The target is a MafI family immunity protein from Alteromonadales, or possibly one domain of it. Its site is mostly helical, formed by a stretch near the N terminus and another further along the chain, together with adjoining loop residues.

Target sequence: MSTTEKWKLISEELLAAYKLLPSDIKESDFGYSKEDFLHYLSVNELRLAMEELDGVMENNISPGVLFWEHMINAANLMNRPEHATKYERFKIAT

The binder is a nanobody (VHH), which starts as: EVQLVESGGGVVQPGGSLRLSCAASGSTFIVLFMYWYRQAAGIERELIATIYFSGVTDYVDSVKGRFTISRDNSENTMYLQMNSLRAEDTGLYYCAAYVVTPGDVDEYWGQGTLVTVSS

Here is the predicted structure of the unmutated complex.
Amino acid sequence: MSTTEKWKLISEELLAAYKLLPSDIKESDFGYSKEDFLHYLSVNELRLAMEELDGVMENNISPGVLFWEHMINAANLMNRPEHATKYERFKIAT
Amino acid sequence: EVQLVESGGGVVQPGGSLRLSCAASGSTFIVLFMYWYRQAAGIERELIATIYFSGVTDYVDSVKGRFTISRDNSENTMYLQMNSLRAEDTGLYYCAAYVVTPGDVDEYWGQGTLVTVSS
């Protein structure tokens, strides 16, 4: 799998998670937002996009198991085991 | 609804150049990133180049240094400048994009434009 193809797959996982967000979201204490997530994707800052999406949920009820499965897939594609472990815990707690 | 239309394909000799275009049109949309695929006979579709809204680009090794992707965000149009063309570059070239519309984000594809590199 080429680097370009891997980046596209990561973006697709993050977009799939994004589509599962509720329409009304409690504001993040640190200013994480749906808008900043889309911006980070648009400039190929995939780690920042993933962290932004995670941060958007900080004051909200879990969007469900499928959301965290997409986040885990993205983290694994990025070779970020610490993120993947964190998201596994969130998935189990769902 | 968003539509992607490719143009610029044709027949060229080895070592020649072509410029492909992909125009996105529709109502109320933002293009996140756009990319080119190619498909030769009997082979799976290959992602060859990507361009982000910011202008950041990436390429597969087989086209690096020969192909240049660019975009005009004011026209929602992407270009692929293809130089030093080889017989193995022959194929159907597709553009694709991830596009945000009200309430949705999805992938859209063009119809393809044929590039033939032959003596």
């Amino acid at each position: 799998m080429s680097t370009t193809e891997k980046w596209k797959l990561i973006s697709e996982e993050l977009l799939a998670a994004y589509k599962l967000l509720p329409s009304d979201i409690k504001e993040s204490d640190f200013g994480y937002s749906k808008e900043d997530f889309l911006h980070y994707l648009s400039v190929n800052e995939l780690r920042l996009a993933m962290e932004e999406l995670d941060g958007v949920m900080e004051n909200n009820i879990s969007p469900g198991v499928l959301f965290w499965e997409h986040m885990i897939n993205a983290a694994n594609l990025m070779n970020r085991p610490e993120h993947a472990t964190k998201y596994e815990r969130f998935k189990i707690a769902t | 609804e968003v539509q992607l239309v490719e143009s610029g394909g044709g027949v060229v000799q080895p070592g020649g150049s072509l410029r492909l275009s992909c125009a996105a049109s529709g109502s109320t949309f933002i293009v996140l990133f756009m990319y080119w695929y190619r498909q030769a006979a009997g082979i799976e579709r290959e992602l060859i180049a990507t361009i982000y809204f910011s202008g950041v680009t990436d390429y597969v090794d087989s086209v690096k240094g020969r192909f240049t992707i660019s975009r005009d965000n004011s026209e929602n149009t992407m270009y692929l400048q293809m130089n030093s063309l080889r017989a193995e570059d022959t194929g159907l070239y597709y553009c694709a994009a991830y596009v945000v519309t009200p309430g949705d984000v999805d992938e859209y594809w063009g119809q393809g434009t044929l590039v033939t590199v032959s003596s």

Residues are numbered sequentially along each chain, without an antibody numbering scheme. All structures and binding effects here are computed rather than measured.

At the start, the binder's CDR2 meets target Thr4, Trp7 and the segment from Ser42 to Asn44. CDR1 and the framework gather around target Lys8, while CDR3 covers Glu12, Leu15, Tyr18, Lys19 and Leu38. Every mutation is in the binder, and each mutant is built on and compared with the current lead, initially the starting design.

The first mutant has aspartate in place of Val56 and tryptophan in place of Tyr98. It ranks better and becomes the current lead. In CDR3, tryptophan does what tyrosine did, hydrogen bonding to target Glu12 and lying against Glu12 and Leu15, perhaps with the advantage of a broader ring. In CDR2, position 56 stays at the fringe near target Asn44. Neither mutation can be credited alone.

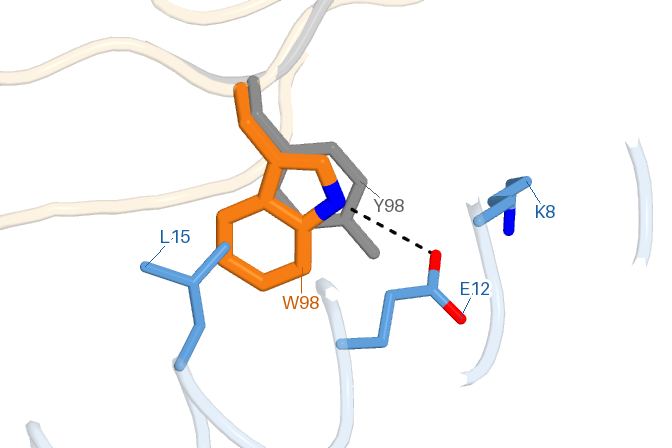
Tryptophan (orange) in place of Tyr98 (gray), with target Lys8, Glu12 and Leu15 in blue. Here and below, any dashes link polar atoms that lie close in one sampled model; only those that persist from model to model count as bonds in the text.

With tyrosine in place of Asp58 and alanine in place of Val105, the design underperforms in silico. In the current lead, Asp58 hydrogen bonds to the backbone and side chain of target Thr4, and Val105 rests against target Leu15, Tyr18 and Lys19. The mutant cannot be placed reliably on the target, so crowding near Thr4 and loss of nonpolar cover are only possibilities.

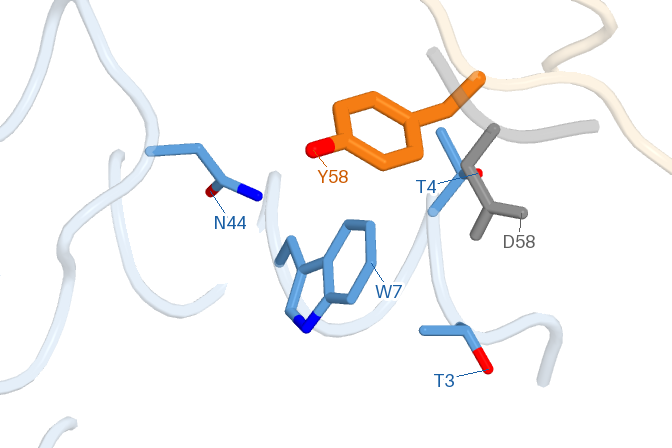
Tyrosine in place of Asp58, beside target Thr3, Thr4, Trp7 and Asn44.

Pairing alanine in place of Val105 with glutamine in place of Thr50 ranks far worse. Again the bound arrangement is uncertain. Thr50 in CDR2 only grazes target Thr4, though a longer side chain may not fit there. The alanine shared with the previous mutant suggests that valine's branched surface matters, but it is never tested alone.

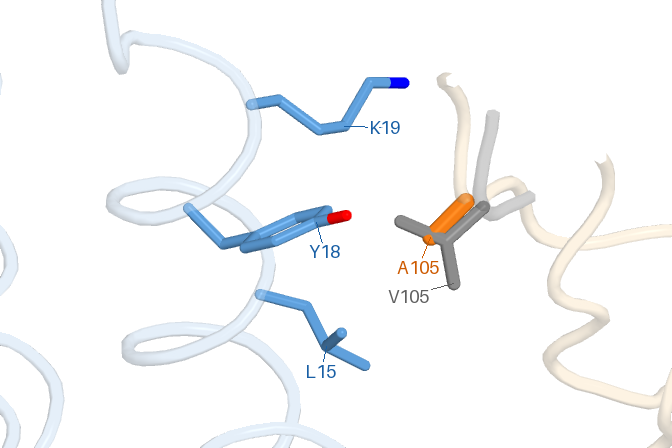
Alanine in place of Val105, with target Leu15, Tyr18 and Lys19.

A mutant with alanine in place of Leu32, arginine in place of Tyr35 and tyrosine in place of Phe53 is computed to be strongly unfavorable. In the current lead, Leu32 and Phe53 contact target Ser42, and Tyr35 lies along target Lys8. Arginine would bring positive charge beside that lysine and alanine would remove CDR1 bulk, but there is no dependable model of the complex to check either idea.

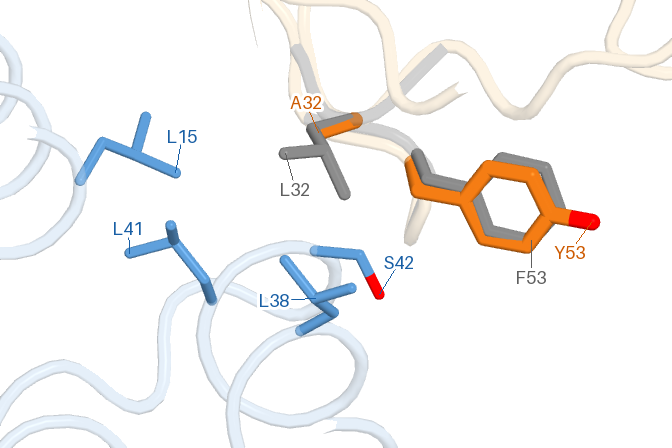
Tyrosine in place of Phe53 and alanine in place of Leu32, overlaid on the earlier design's pose near target Leu15, Leu38, Leu41 and Ser42.

Serine in place of Thr57, on its own, ranks far better and is carried forward. Either residue merely brushes target Trp7, so the direct contact does not explain the gain. Nearby, however, binder Tyr52 acquires a hydrogen bond to the backbone of Trp7 and packing against target Ser42. Removing a methyl group may let CDR2 settle more closely onto the site.

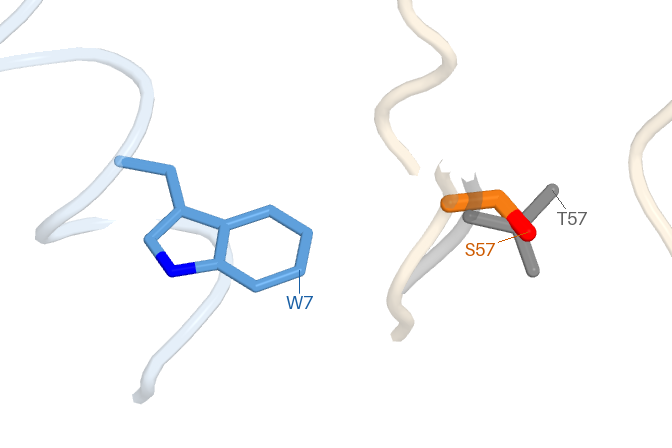
Serine in place of Thr57, next to target Trp7.

Asparagine in place of Tyr52, together with glutamine in place of Asp106, is predicted to diminish binding. The asparagine reaches target Val43 and Asn44 but gives up the ring's packing against Trp7 and Ser42 and its hydrogen bonds to Trp7 and Ser11. In CDR3, neutral glutamine cannot keep the salt bridge from Asp106 to target Lys19. Either loss could outweigh the contacts gained elsewhere.

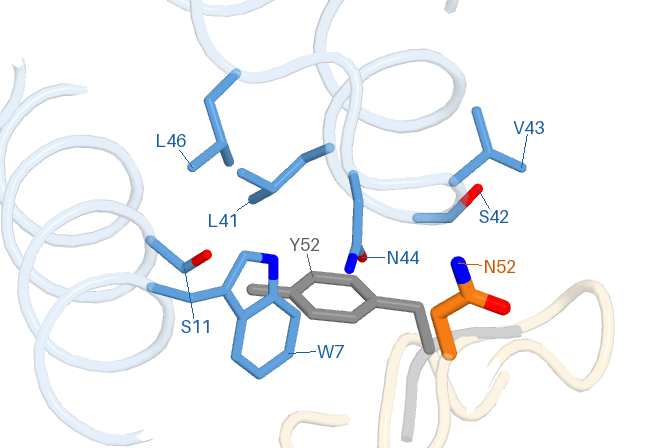
Asparagine in place of Tyr52, among target Trp7, Ser11, Ser42, Val43 and Asn44.

With phenylalanine in place of Tyr52 and alanine in place of Phe53, the mutant outperforms the current lead in silico and replaces it. Phe52 lacks the hydroxyl and its hydrogen bonds, yet keeps the packing against target Trp7, Ser42 and Asn44 and adds Leu41. Ala53 retains the main-chain hydrogen bond to Ser42, and binder Asp56 now hydrogen bonds to Asn44. The ring thus seems to be the useful part at 52 and dispensable at 53.

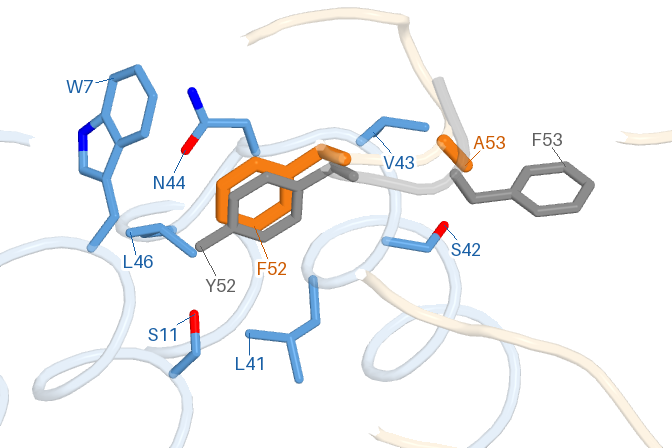
Phenylalanine in place of Tyr52 and alanine in place of Phe53, with target Trp7, Leu41, Ser42 and Asn44.

Putting asparagine in place of Ser54 and alanine in place of Ser57 ranks worse. Asn54 still touches target Val43 but lacks the serine's hydrogen bond to its backbone, and Ala57 has no consistent contact. Binder Phe33 also shifts from target Ser11 and Leu15 toward Trp7. The hydroxyl at 57 may help hold the loop in shape.

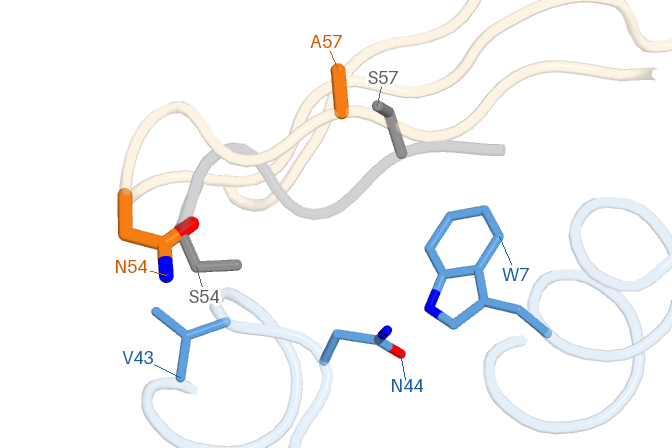
Asparagine in place of Ser54 and alanine in place of Ser57, near target Trp7, Val43 and Asn44.

When asparagine in place of Ser54 comes instead with leucine in place of Gly103, the ranking is essentially unchanged, and the current lead stays. Here Asn54 preserves both the packing and the backbone hydrogen bond at target Val43, while position 103 in CDR3 has no lasting contact before or after. This points toward Ala57 as the likelier liability in the previous mutant.

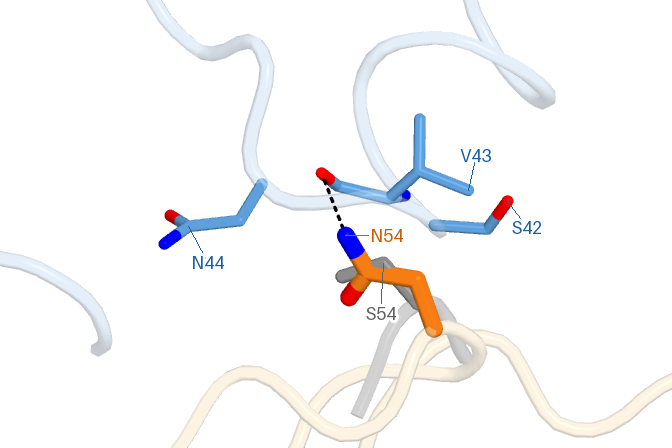
Asparagine in place of Ser54, with target Ser42, Val43 and Asn44.

Combining asparagine in place of Ser54 and leucine in place of Gly103 with arginine in place of Thr101 is also computed to be about neutral, and is not kept. Position 54 holds its contacts with target Val43. Neither threonine nor arginine at 101 steadily engages the target, which may be why so large a chemical change is tolerated.

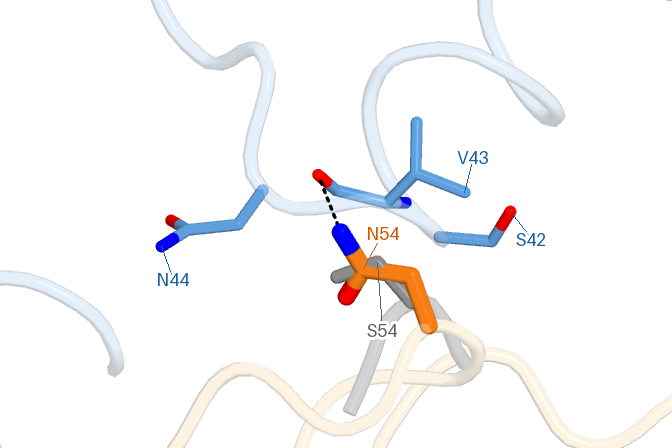
Target Ser42, Val43 and Asn44 around asparagine in place of binder Ser54.

The next mutant has asparagine in place of Leu32, tryptophan in place of Tyr35 and tyrosine in place of Glu107, and it ranks far worse. Position 32 leaves target Leu15 and Leu38 for Ser42, plausibly because a polar amide suits those leucines poorly. Trp35 still lies against target Lys8, and Tyr107 only skims target Glu12, but binder Trp98 loses its hydrogen bond to that glutamate. The penalty cannot be assigned to any one mutation.

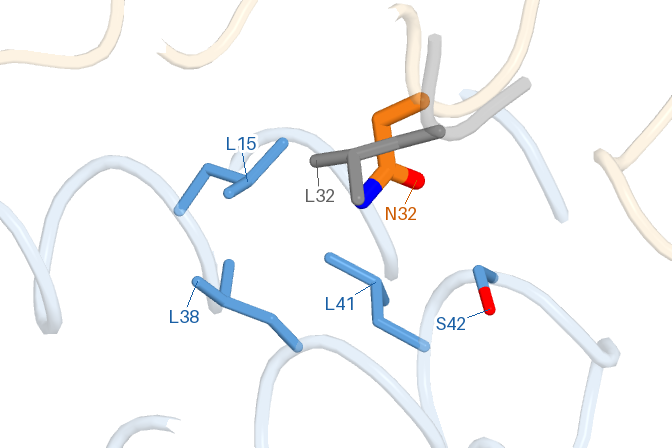
Asparagine in place of Leu32, with target Leu15, Leu38, Leu41 and Ser42.

Valine in place of Asp58 with threonine in place of Glu107 is predicted to diminish binding sharply. In the current lead, Asp58 sits against target Thr3, Thr4 and Trp7, and Glu107 lies near the like-charged target Glu12. Aspartate generally suits the start of a helix, so its removal may be costly, though the mutant yields no trustworthy bound structure.

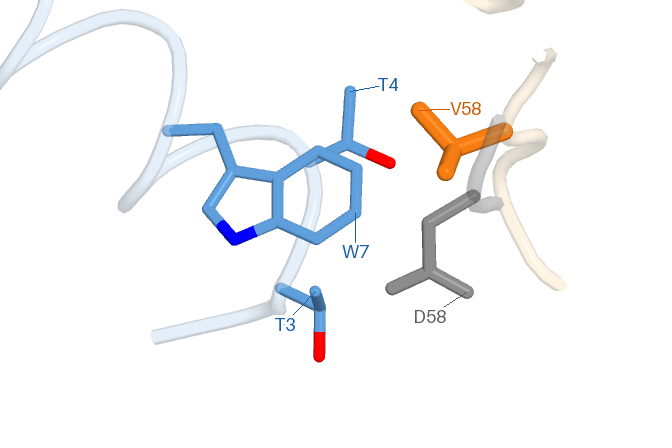
Valine in place of Asp58, beside target Thr3, Thr4 and Trp7.

With leucine in place of Phe52, alanine in place of Tyr59 and glutamine in place of Val105, the design underperforms by a wide margin in silico. Its position on the target is unresolved. Tyr59 is marginal to the interface, near target Thr4, but the other mutations remove the ring against target Trp7 and put a polar group where valine meets Leu15 and Tyr18. Both patches may suffer.

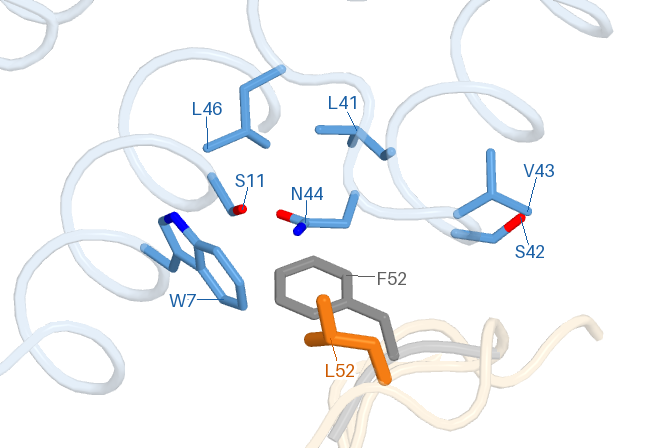
Leucine in place of Phe52, among target Trp7, Leu41, Ser42 and Asn44.

Arginine in place of Phe52, isoleucine in place of Ser54 and histidine in place of Trp98 are together computed to be highly unfavorable. They put a charge beside target Trp7 and Leu41, remove a hydroxyl next to Val43, and shrink the ring covering Glu12 and Leu15. Any of these could matter, and the modelled complex is too uncertain to distinguish them.

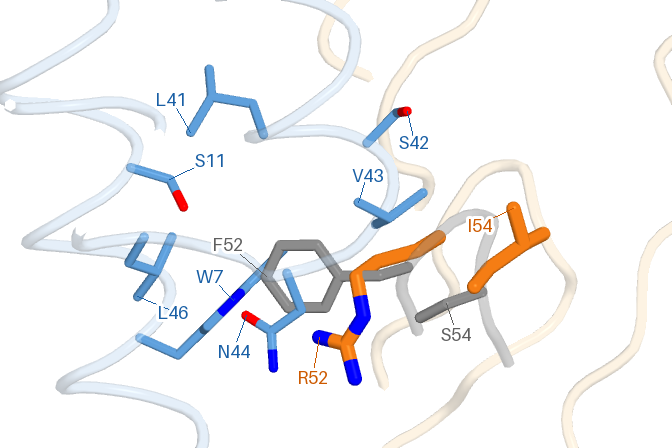
Arginine in place of Phe52 and isoleucine in place of Ser54, with target Trp7, Leu41, Val43 and Asn44.

A mutant with threonine in place of Phe52 and lysine in place of Asp56 ranks far worse. No convincing complex emerges. Threonine is probably too small to span target Trp7 and Leu41 as the ring does, and lysine reverses the charge of a side chain that hydrogen bonds to target Asn44.

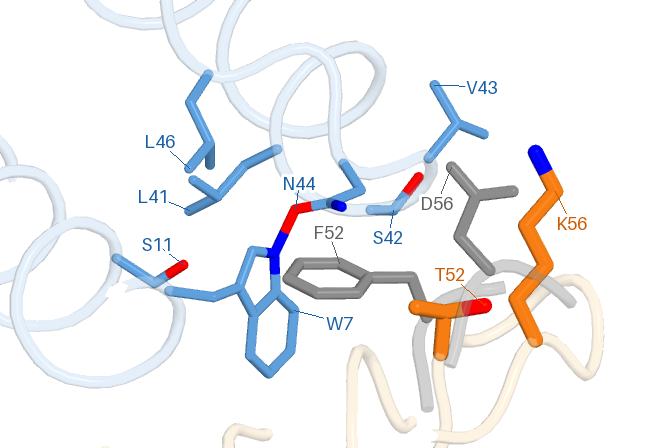
Threonine in place of Phe52 and lysine in place of Asp56, near target Trp7, Leu41 and Asn44.

Asparagine in place of Ser54, leucine in place of Gly103 and leucine in place of Glu107 are jointly predicted to boost binding, and all are kept. Because the first two are neutral as a pair, the gain points to Leu107. It makes no steady contact itself, so the likely benefit is relief of the repulsion between Glu107 and target Glu12. The gain comes despite binder Tyr37 letting go of target Lys8, and binder Asp58 of target Thr4. Tyrosine and threonine at 107 also remove the charge, but their companion mutations may mask any benefit.

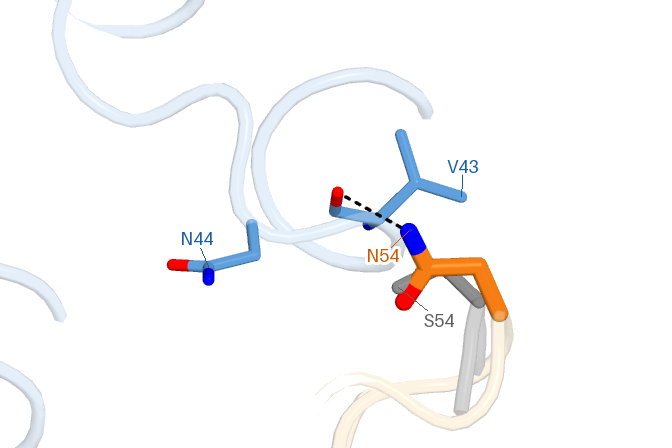
Asparagine in place of Ser54, beside target Val43 and Asn44.

This mutant is the best overall, ranking far better than the start, with a confidently predicted interface. It carries Phe52, Ala53, Asn54, Asp56, Ser57, Trp98, Leu103 and Leu107.

Final sequence: EVQLVESGGGVVQPGGSLRLSCAASGSTFIVLFMYWYRQAAGIERELIATIFANGDSDYVDSVKGRFTISRDNSENTMYLQMNSLRAEDTGLYYCAAWVVTPLDVDLYWGQGTLVTVSS

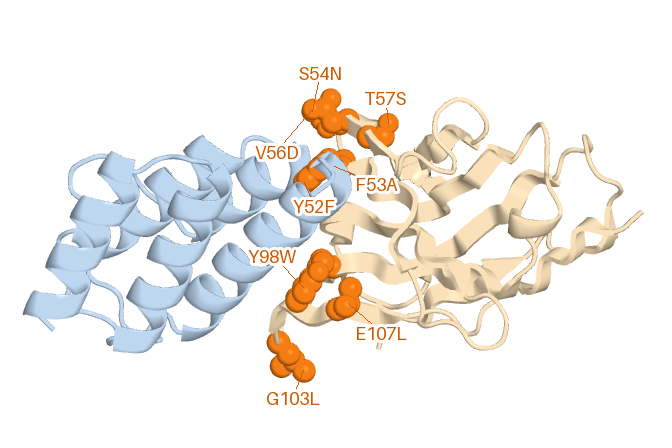
The final complex, with the target pale blue, the binder pale orange and side chains that differ from the start as orange spheres.

For this target, the predictions favor a CDR2 built around an aromatic ring at 52, set between target Trp7 and the Ser42 to Asn44 segment. Position 53 can be small, since it bonds through its backbone, and 54 accepts serine or asparagine against target Val43. Serine is preferred at 57, while aspartates at 56 and 58 face target Asn44 and the start of the first helix, respectively.

Elsewhere they favor nonpolar binder residues at 32, 33 and 100 over target Leu15, Leu38 and Leu41, with binder Tyr35 and Leu47 along target Lys8. CDR3 does best with tryptophan at 98 against target Glu12 and Leu15, valine at 105 against Tyr18, aspartate at 106 paired with Lys19, and leucine at 107. Positions 101 and 103 appear tolerant. The clearest thing to avoid is negative charge at 107, beside target Glu12. Losing the ring at 52 or replacing binder Leu32, Tyr35, Asp58 or Val105 also looks unfavorable, although that evidence comes only from mutants with several changes.